The target was a RusA family crossover junction endodeoxyribonuclease from Gulosibacter. The site was mainly a helical face, with an adjoining strand and loops.

Target sequence: MSIDFTVEGVPAPQGSKNAFVTQKQGERPRAVVVDKNPDALKAWREQVRVAARATGARIERGVPVRVDLIFWMPRGKTVKRELPTVKPDLDKLTRAIGDALTDSWLIADDSQIVTSTQTKKYATETEPAGVRIRVTQLEGN

Starting nanobody (VHH) sequence: QVQLVESGGGLVQAGGSLRLSCAASGFTVSRHNMYWYRQAPGKEREWVAAILRDRDATEYADSVKGRFTISRDNAKNTVYLQMNSLKPEDTAVYYCYVAMNGNYWGQGTQVTVSA

In silico complex, binder last:
Amino acid sequence: MSIDFTVEGVPAPQGSKNAFVTQKQGERPRAVVVDKNPDALKAWREQVRVAARATGARIERGVPVRVDLIFWMPRGKTVKRELPTVKPDLDKLTRAIGDALTDSWLIADDSQIVTSTQTKKYATETEPAGVRIRVTQLEGN
Amino acid sequence: QVQLVESGGGLVQAGGSLRLSCAASGFTVSRHNMYWYRQAPGKEREWVAAILRDRDATEYADSVKGRFTISRDNAKNTVYLQMNSLKPEDTAVYYCYVAMNGNYWGQGTQVTVSA
């Protein structure tokens, strides 16, 4: 069984911190609270969870799954690089999806994910910012 | 320029109904997932309902399921939230939202449900 869906939006990374202080050597430190109401990660995870629930699928605890992810990142107008070799990190983007899939009950536990692929690339006019999520139920355990 | 304008809020007695509208410009509502959120005084903003671009699938928060209905009119480029059997706990500012290459919120419309 394979569940395949896409969520449009700005992918947000799951990290241990919600705010950063910017500080450069030889300059006075600046405290920058980037968080506005609402938290971008919270909204992103809610949107992924909602889309996952809308599939109507529930894979039982203990069933092994494969998760394949493609992230399309927003591209600034002046960006010349072809691939997004900048933050956010791919592993942190992936963590947010795993958490959202579990919160949606599409999977019971992240430990069910035994195989995974992830790709990060820039959005285009035909491939807007977001994530494609494919969850494949694997045979036998 | 993406813009979302909510309307239809007001004061209503418990058990009553309201229909909220979200008029969109700068994009086509049928091509995106559209969401309603709400924020009660002193509380965090919470998700209420979604209508997905894929087959117009709808999802609801447990607290409103069976009472609220999200829909859209593609000819008017407008999303609606029909709210029935309203409770005082539904009192909040209601926001229309779309996520694309950014996060786009409307200004909100106040709904007040009196006991």

Numbering is sequential along each chain, not by an antibody scheme. All structures and outcomes here were computed predictions, unverified by measurement.

At the start, binder Y35 and Y97 lay against target Q47, with Y97 also hydrogen bonding to it, while binder W47 and E59 covered target V50. Binder H32 and M100 met target E8 on the strand. Framework Y37 hydrogen bonded to target E46, and framework E44 formed a salt bridge with target K42.

In trial 1, Y97Q and G102N in CDR3 made the nanobody a better predicted binder than the start. Q97 gave up the aromatic packing against target Q47 but kept the hydrogen bond, and binder Y37 gained one to Q47. Position 102 still only grazed target V10. Polar partners may have suited the Q47 amide, though neither substitution was isolated. This variant became the parent, the design on which further substitutions were made.

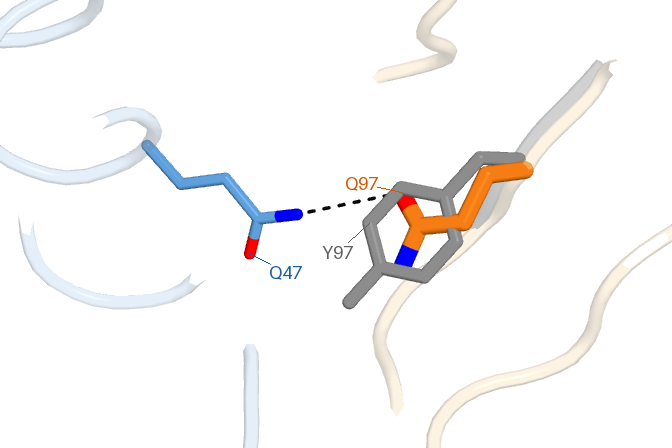
Y97Q beside target Q47, with the old side chain gray, the new one orange and the target blue. Dashes in these pictures mark polar contacts in a single prediction; the text counts only contacts that most of the models share.

With L52R and A99T, the trial 2 variant was expected to bind far more weakly than the parent. It could not be placed reliably. Binder L52 had skirted target V50, A51 and A54, a nonpolar patch perhaps unsuited to arginine's charge, while A99 had sat near target E8, G9 and Q47.

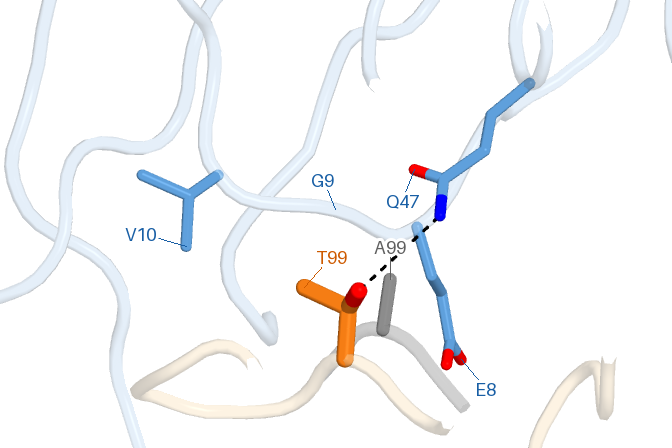
A99T near target E8, G9, V10 and Q47.

Given L52Y and N101D, trial 3 was predicted to fall far short of the parent. A larger ring by the nonpolar patch, or a new charge where binder N101 had brushed target V10, P74 and A129, might have been responsible, but no dependable binding mode emerged.

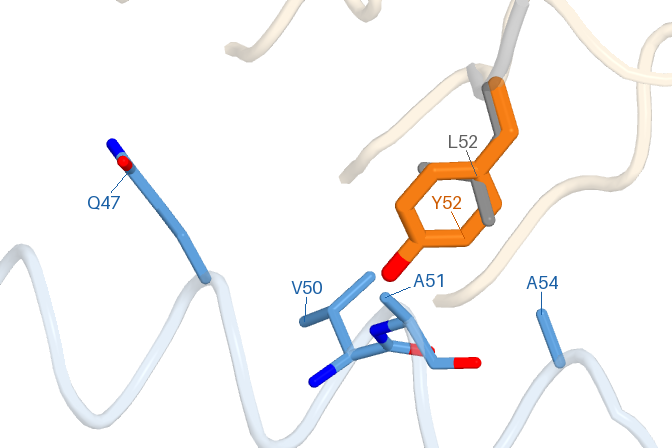
L52Y overlaid on the parent's pose, near target Q47, V50, A51 and A54.

In trial 4, L52V, E59Y and N101I made a much poorer predicted binder, of uncertain orientation. Binder E59 had rested on target V50, R53 and A54, so tyrosine removed a charge complementary to R53, while valine shortened the reach of position 52.

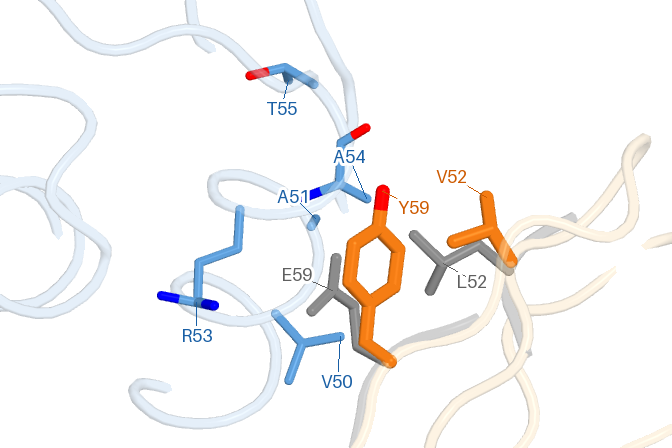
E59Y and L52V on the parent's pose, facing target V50, A51, R53 and A54.

The trial 5 variant, Y35H with N101W, was expected to bind far less tightly than the parent, and its position was unresolved. Histidine replaced the ring lying on target Q47, and tryptophan added considerable bulk near target V10, P74 and A129. Their effects could not be separated.

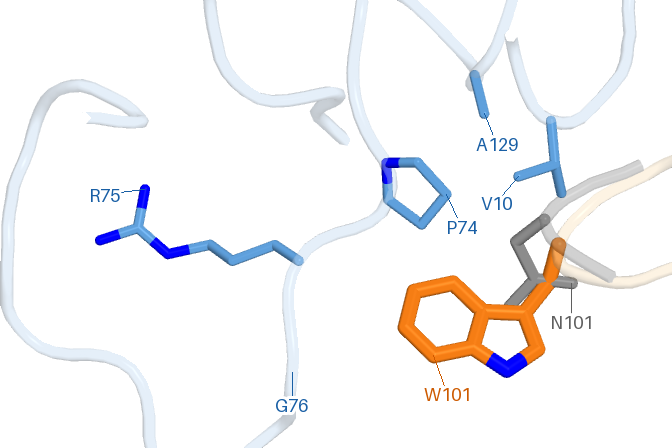
N101W on the parent's pose, near target V10, P74 and A129.

Given R31H, Y35H and A57I, trial 6 was predicted to surpass the parent. H35 hydrogen bonded to target Q47, while binder Y37 and Q97 lost their bonds to it. I57 reached target A54, which alanine had not, as binder E59 withdrew from A54 and L52 settled onto target V50. Position 31 remained marginal to target E8. The new bond and better nonpolar coverage plausibly outweighed the losses, which also cast suspicion on N101W in trial 5. This variant became the parent.

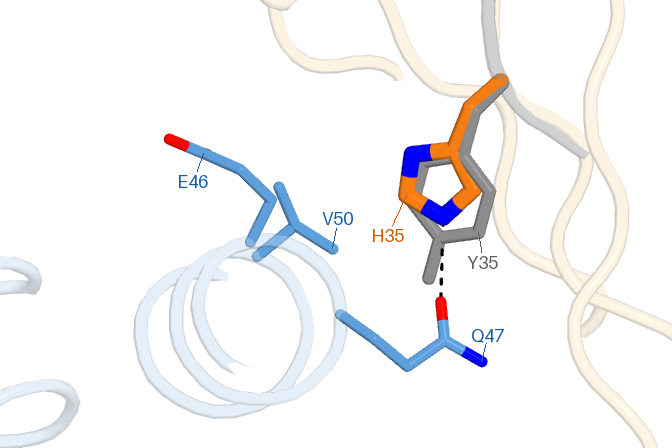
Y35H near target E46, Q47 and V50, with the old binder overlaid on the new pose.

In trial 7, N33L, A50Q and A99R made a far poorer modelled binder than the new parent, without a credible placement. Binder N33 had leaned on target Q47, and binder A50 on target V50. Replacing small alanines with long polar side chains may have crowded the interface.

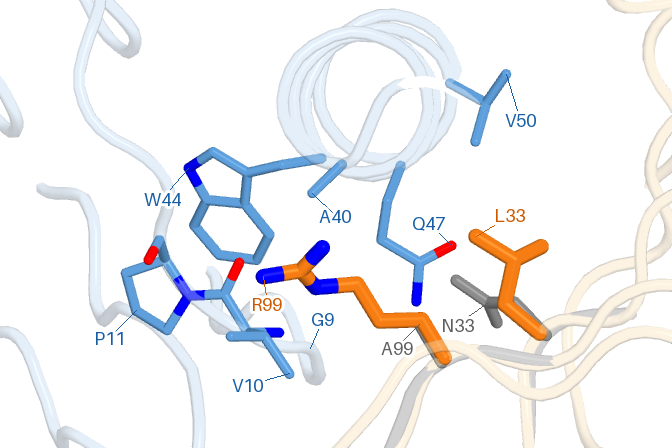
A99R and N33L on the parent's pose, near target G9, V10, W44 and Q47.

Carrying H31N, N33V and A99G, the trial 8 variant was expected to bind much more weakly. Its contacts could not be assigned. Valine removed the binder amide beside target Q47, and glycine may have loosened CDR3 near target E8 and G9.

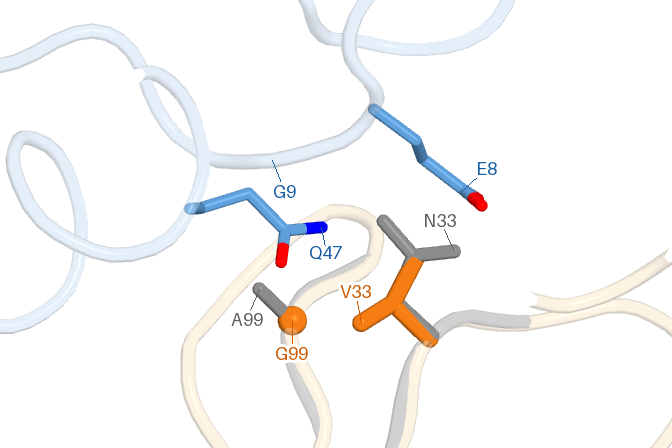
A99G and N33V on the parent's pose, near target E8, G9 and Q47.

Given H35Y and N103D, trial 9 was predicted to fall well below the parent. The binder shifted, and Y35 packed against target Q47 without bonding to it. Binder Y37 and Q97 regained their Q47 bonds, but L52 lost its packing on target V50, and E59 on target R53. D103 lost asparagine's light contact with target V10, A40 and A43. The regained bonds apparently did not compensate.

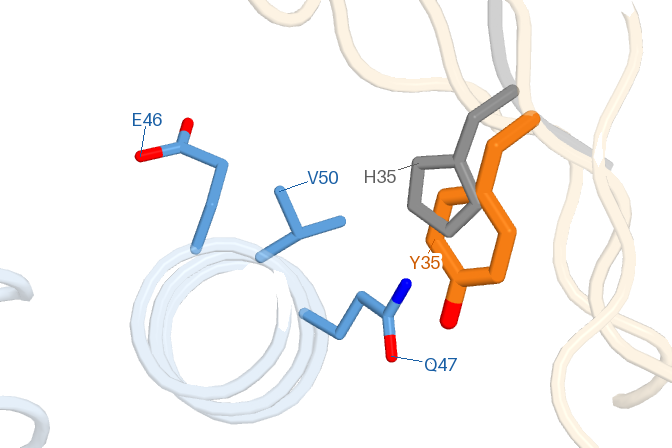
H35Y beside target E46, Q47 and V50.

In trial 10, H35Y and N103I made a far poorer predicted binder. Y35 only grazed target Q47, I103 made faint contact with target A43 and Q47, and binder L52 again lost its hold on target V50. The shared return to tyrosine was a plausible cause, although both trials also removed N103.

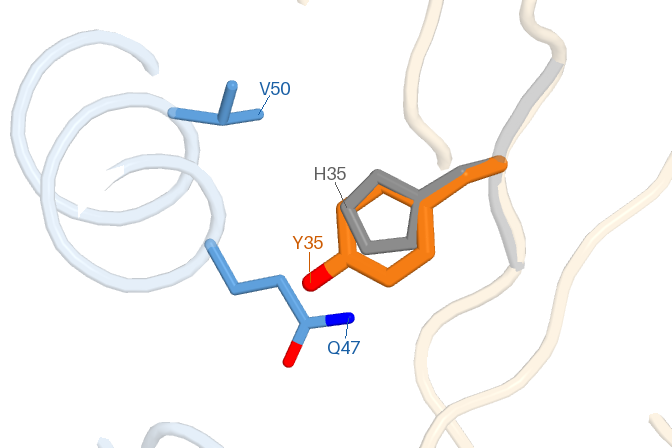
H35Y near target Q47 and V50, with the old binder overlaid on the new pose.

The trial 11 variant, I57R with M100N, was expected to bind far more weakly than the parent. R57 kept the packing on target A54 and added a hydrogen bond to its backbone, but the shorter N100 scarcely reached target E8, where methionine had rested. The binder shifted, losing the H35 bond to target Q47 and the E59 packing on target R53, which together seemed to outweigh the gain.

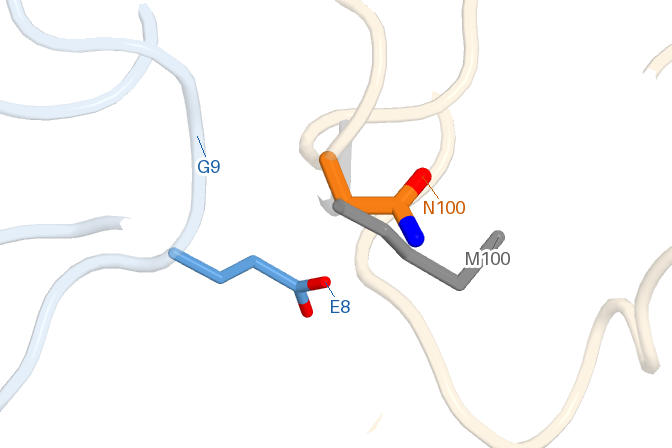
M100N beside target E8 and G9.

Given H35Y and A99G, trial 12 was predicted to fall short of the parent. Y35 exchanged the hydrogen bond to target Q47 for packing, and binder E59 no longer lay against target R53. G99 retained alanine's light contacts, pointing tentatively to position 35.

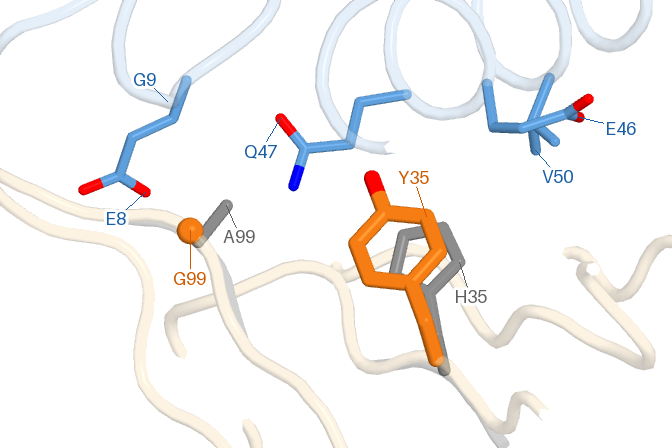
H35Y and A99G near target E8, G9, E46, Q47 and V50.

In trial 13, A50V, L52V and N101F made a much poorer modelled binder that found no reliable fit. Binder A50 and L52 had both pressed on target V50, and branching close to the backbone may have spoiled that arrangement. Phenylalanine also added bulk by the target loops.

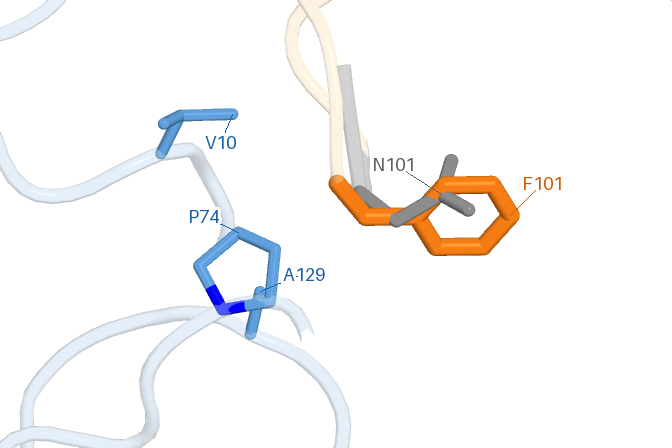
N101F on the parent's pose, near target V10, P74 and A129.

With H32N and N103L, the trial 14 variant was expected to bind far less tightly, and its geometry was uncertain. Binder H32 had hydrogen bonded to target E8, a bond the shorter asparagine might not have sustained. Leucine removed a polar group near target V10, A40 and A43.

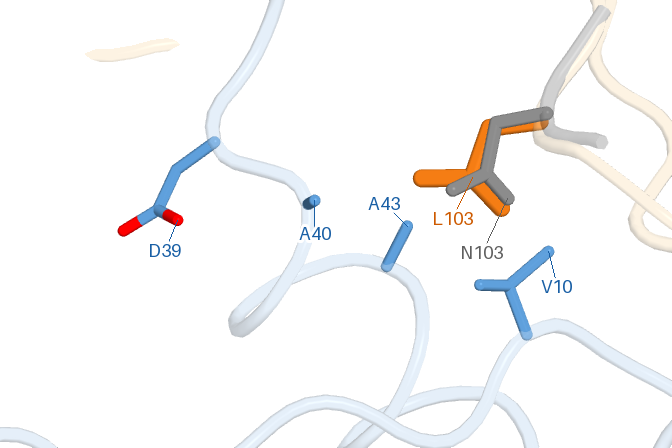
N103L on the parent's pose, near target V10, D39, A40 and A43.

Given H35Y, M100R and N101G, trial 15 was predicted to fall far behind the parent. The side chains that had bonded to target Q47 and packed on target E8 were replaced together, but the modelled complex was too uncertain to explain the drop.

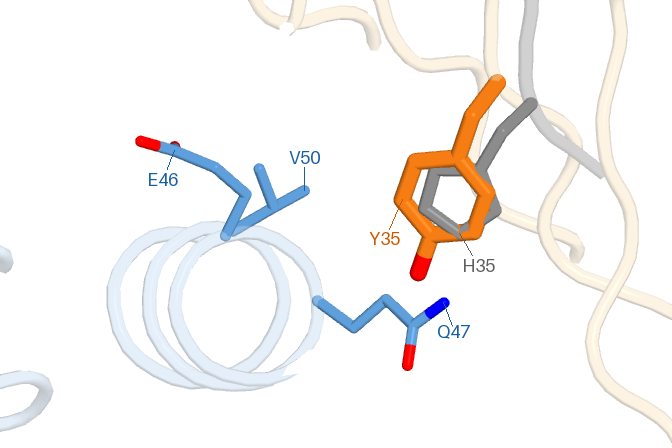
H35Y with target E46, Q47 and V50.

In trial 16, N33T, A99L and M100L made a far poorer predicted binder, with no trustworthy placement. Binder N33 and M100 had packed against target Q47 and E8, respectively. Reshaping them while enlarging position 99 may have disturbed the fit between the target's strand and helix.

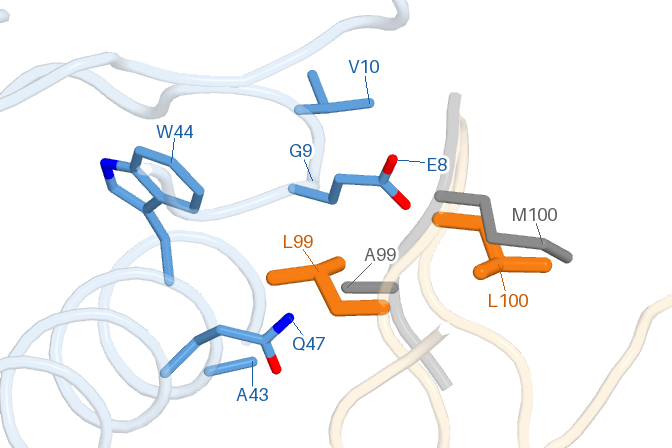
A99L and M100L near target E8, G9, V10 and Q47.

The best design was that of trial 6, carrying R31H, Y35H, A57I, Y97Q and G102N. It was predicted to bind far better than the start, with a confidently modelled interface.

Final sequence: QVQLVESGGGLVQAGGSLRLSCAASGFTVSHHNMHWYRQAPGKEREWVAAILRDRDITEYADSVKGRFTISRDNAKNTVYLQMNSLKPEDTAVYYCQVAMNNNYWGQGTQVTVSA

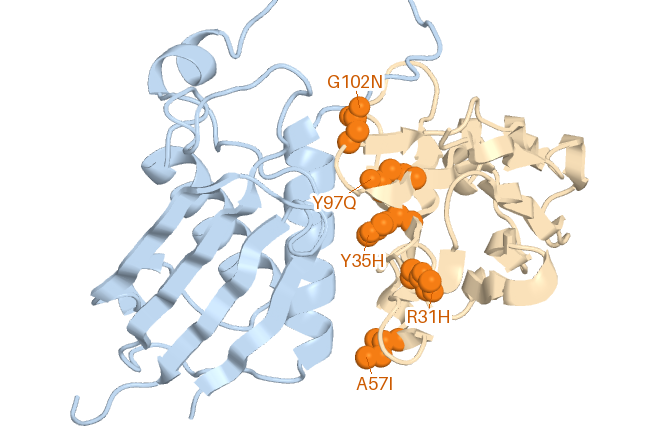
The final complex, with the target pale blue, the binder pale orange and side chains differing from the start as orange spheres.

The predictions favored compact polar partners for target Q47, namely binder H35 for hydrogen bonding and N33 for packing. Around target V50 and A54 they favored nonpolar cover from binder W47, a small A50, L52 and I57. Target E8 was held by a hydrogen bond from binder H32 and by the long, flexible M100. Acidic binder E44 and E59 formed salt bridges with target K42 and R53, respectively, and binder R45 added a backbone hydrogen bond to K42. Binder K65 remained near the like charge of target R53 and was never varied.

The predictions disfavored variants that restored tyrosine at binder position 35, enlarged A50 or A99, or replaced H32, N33, L52, E59, M100, N101 or N103, even where the original contact was light. Because substitutions always came in groups, these preferences at single positions remained inferences.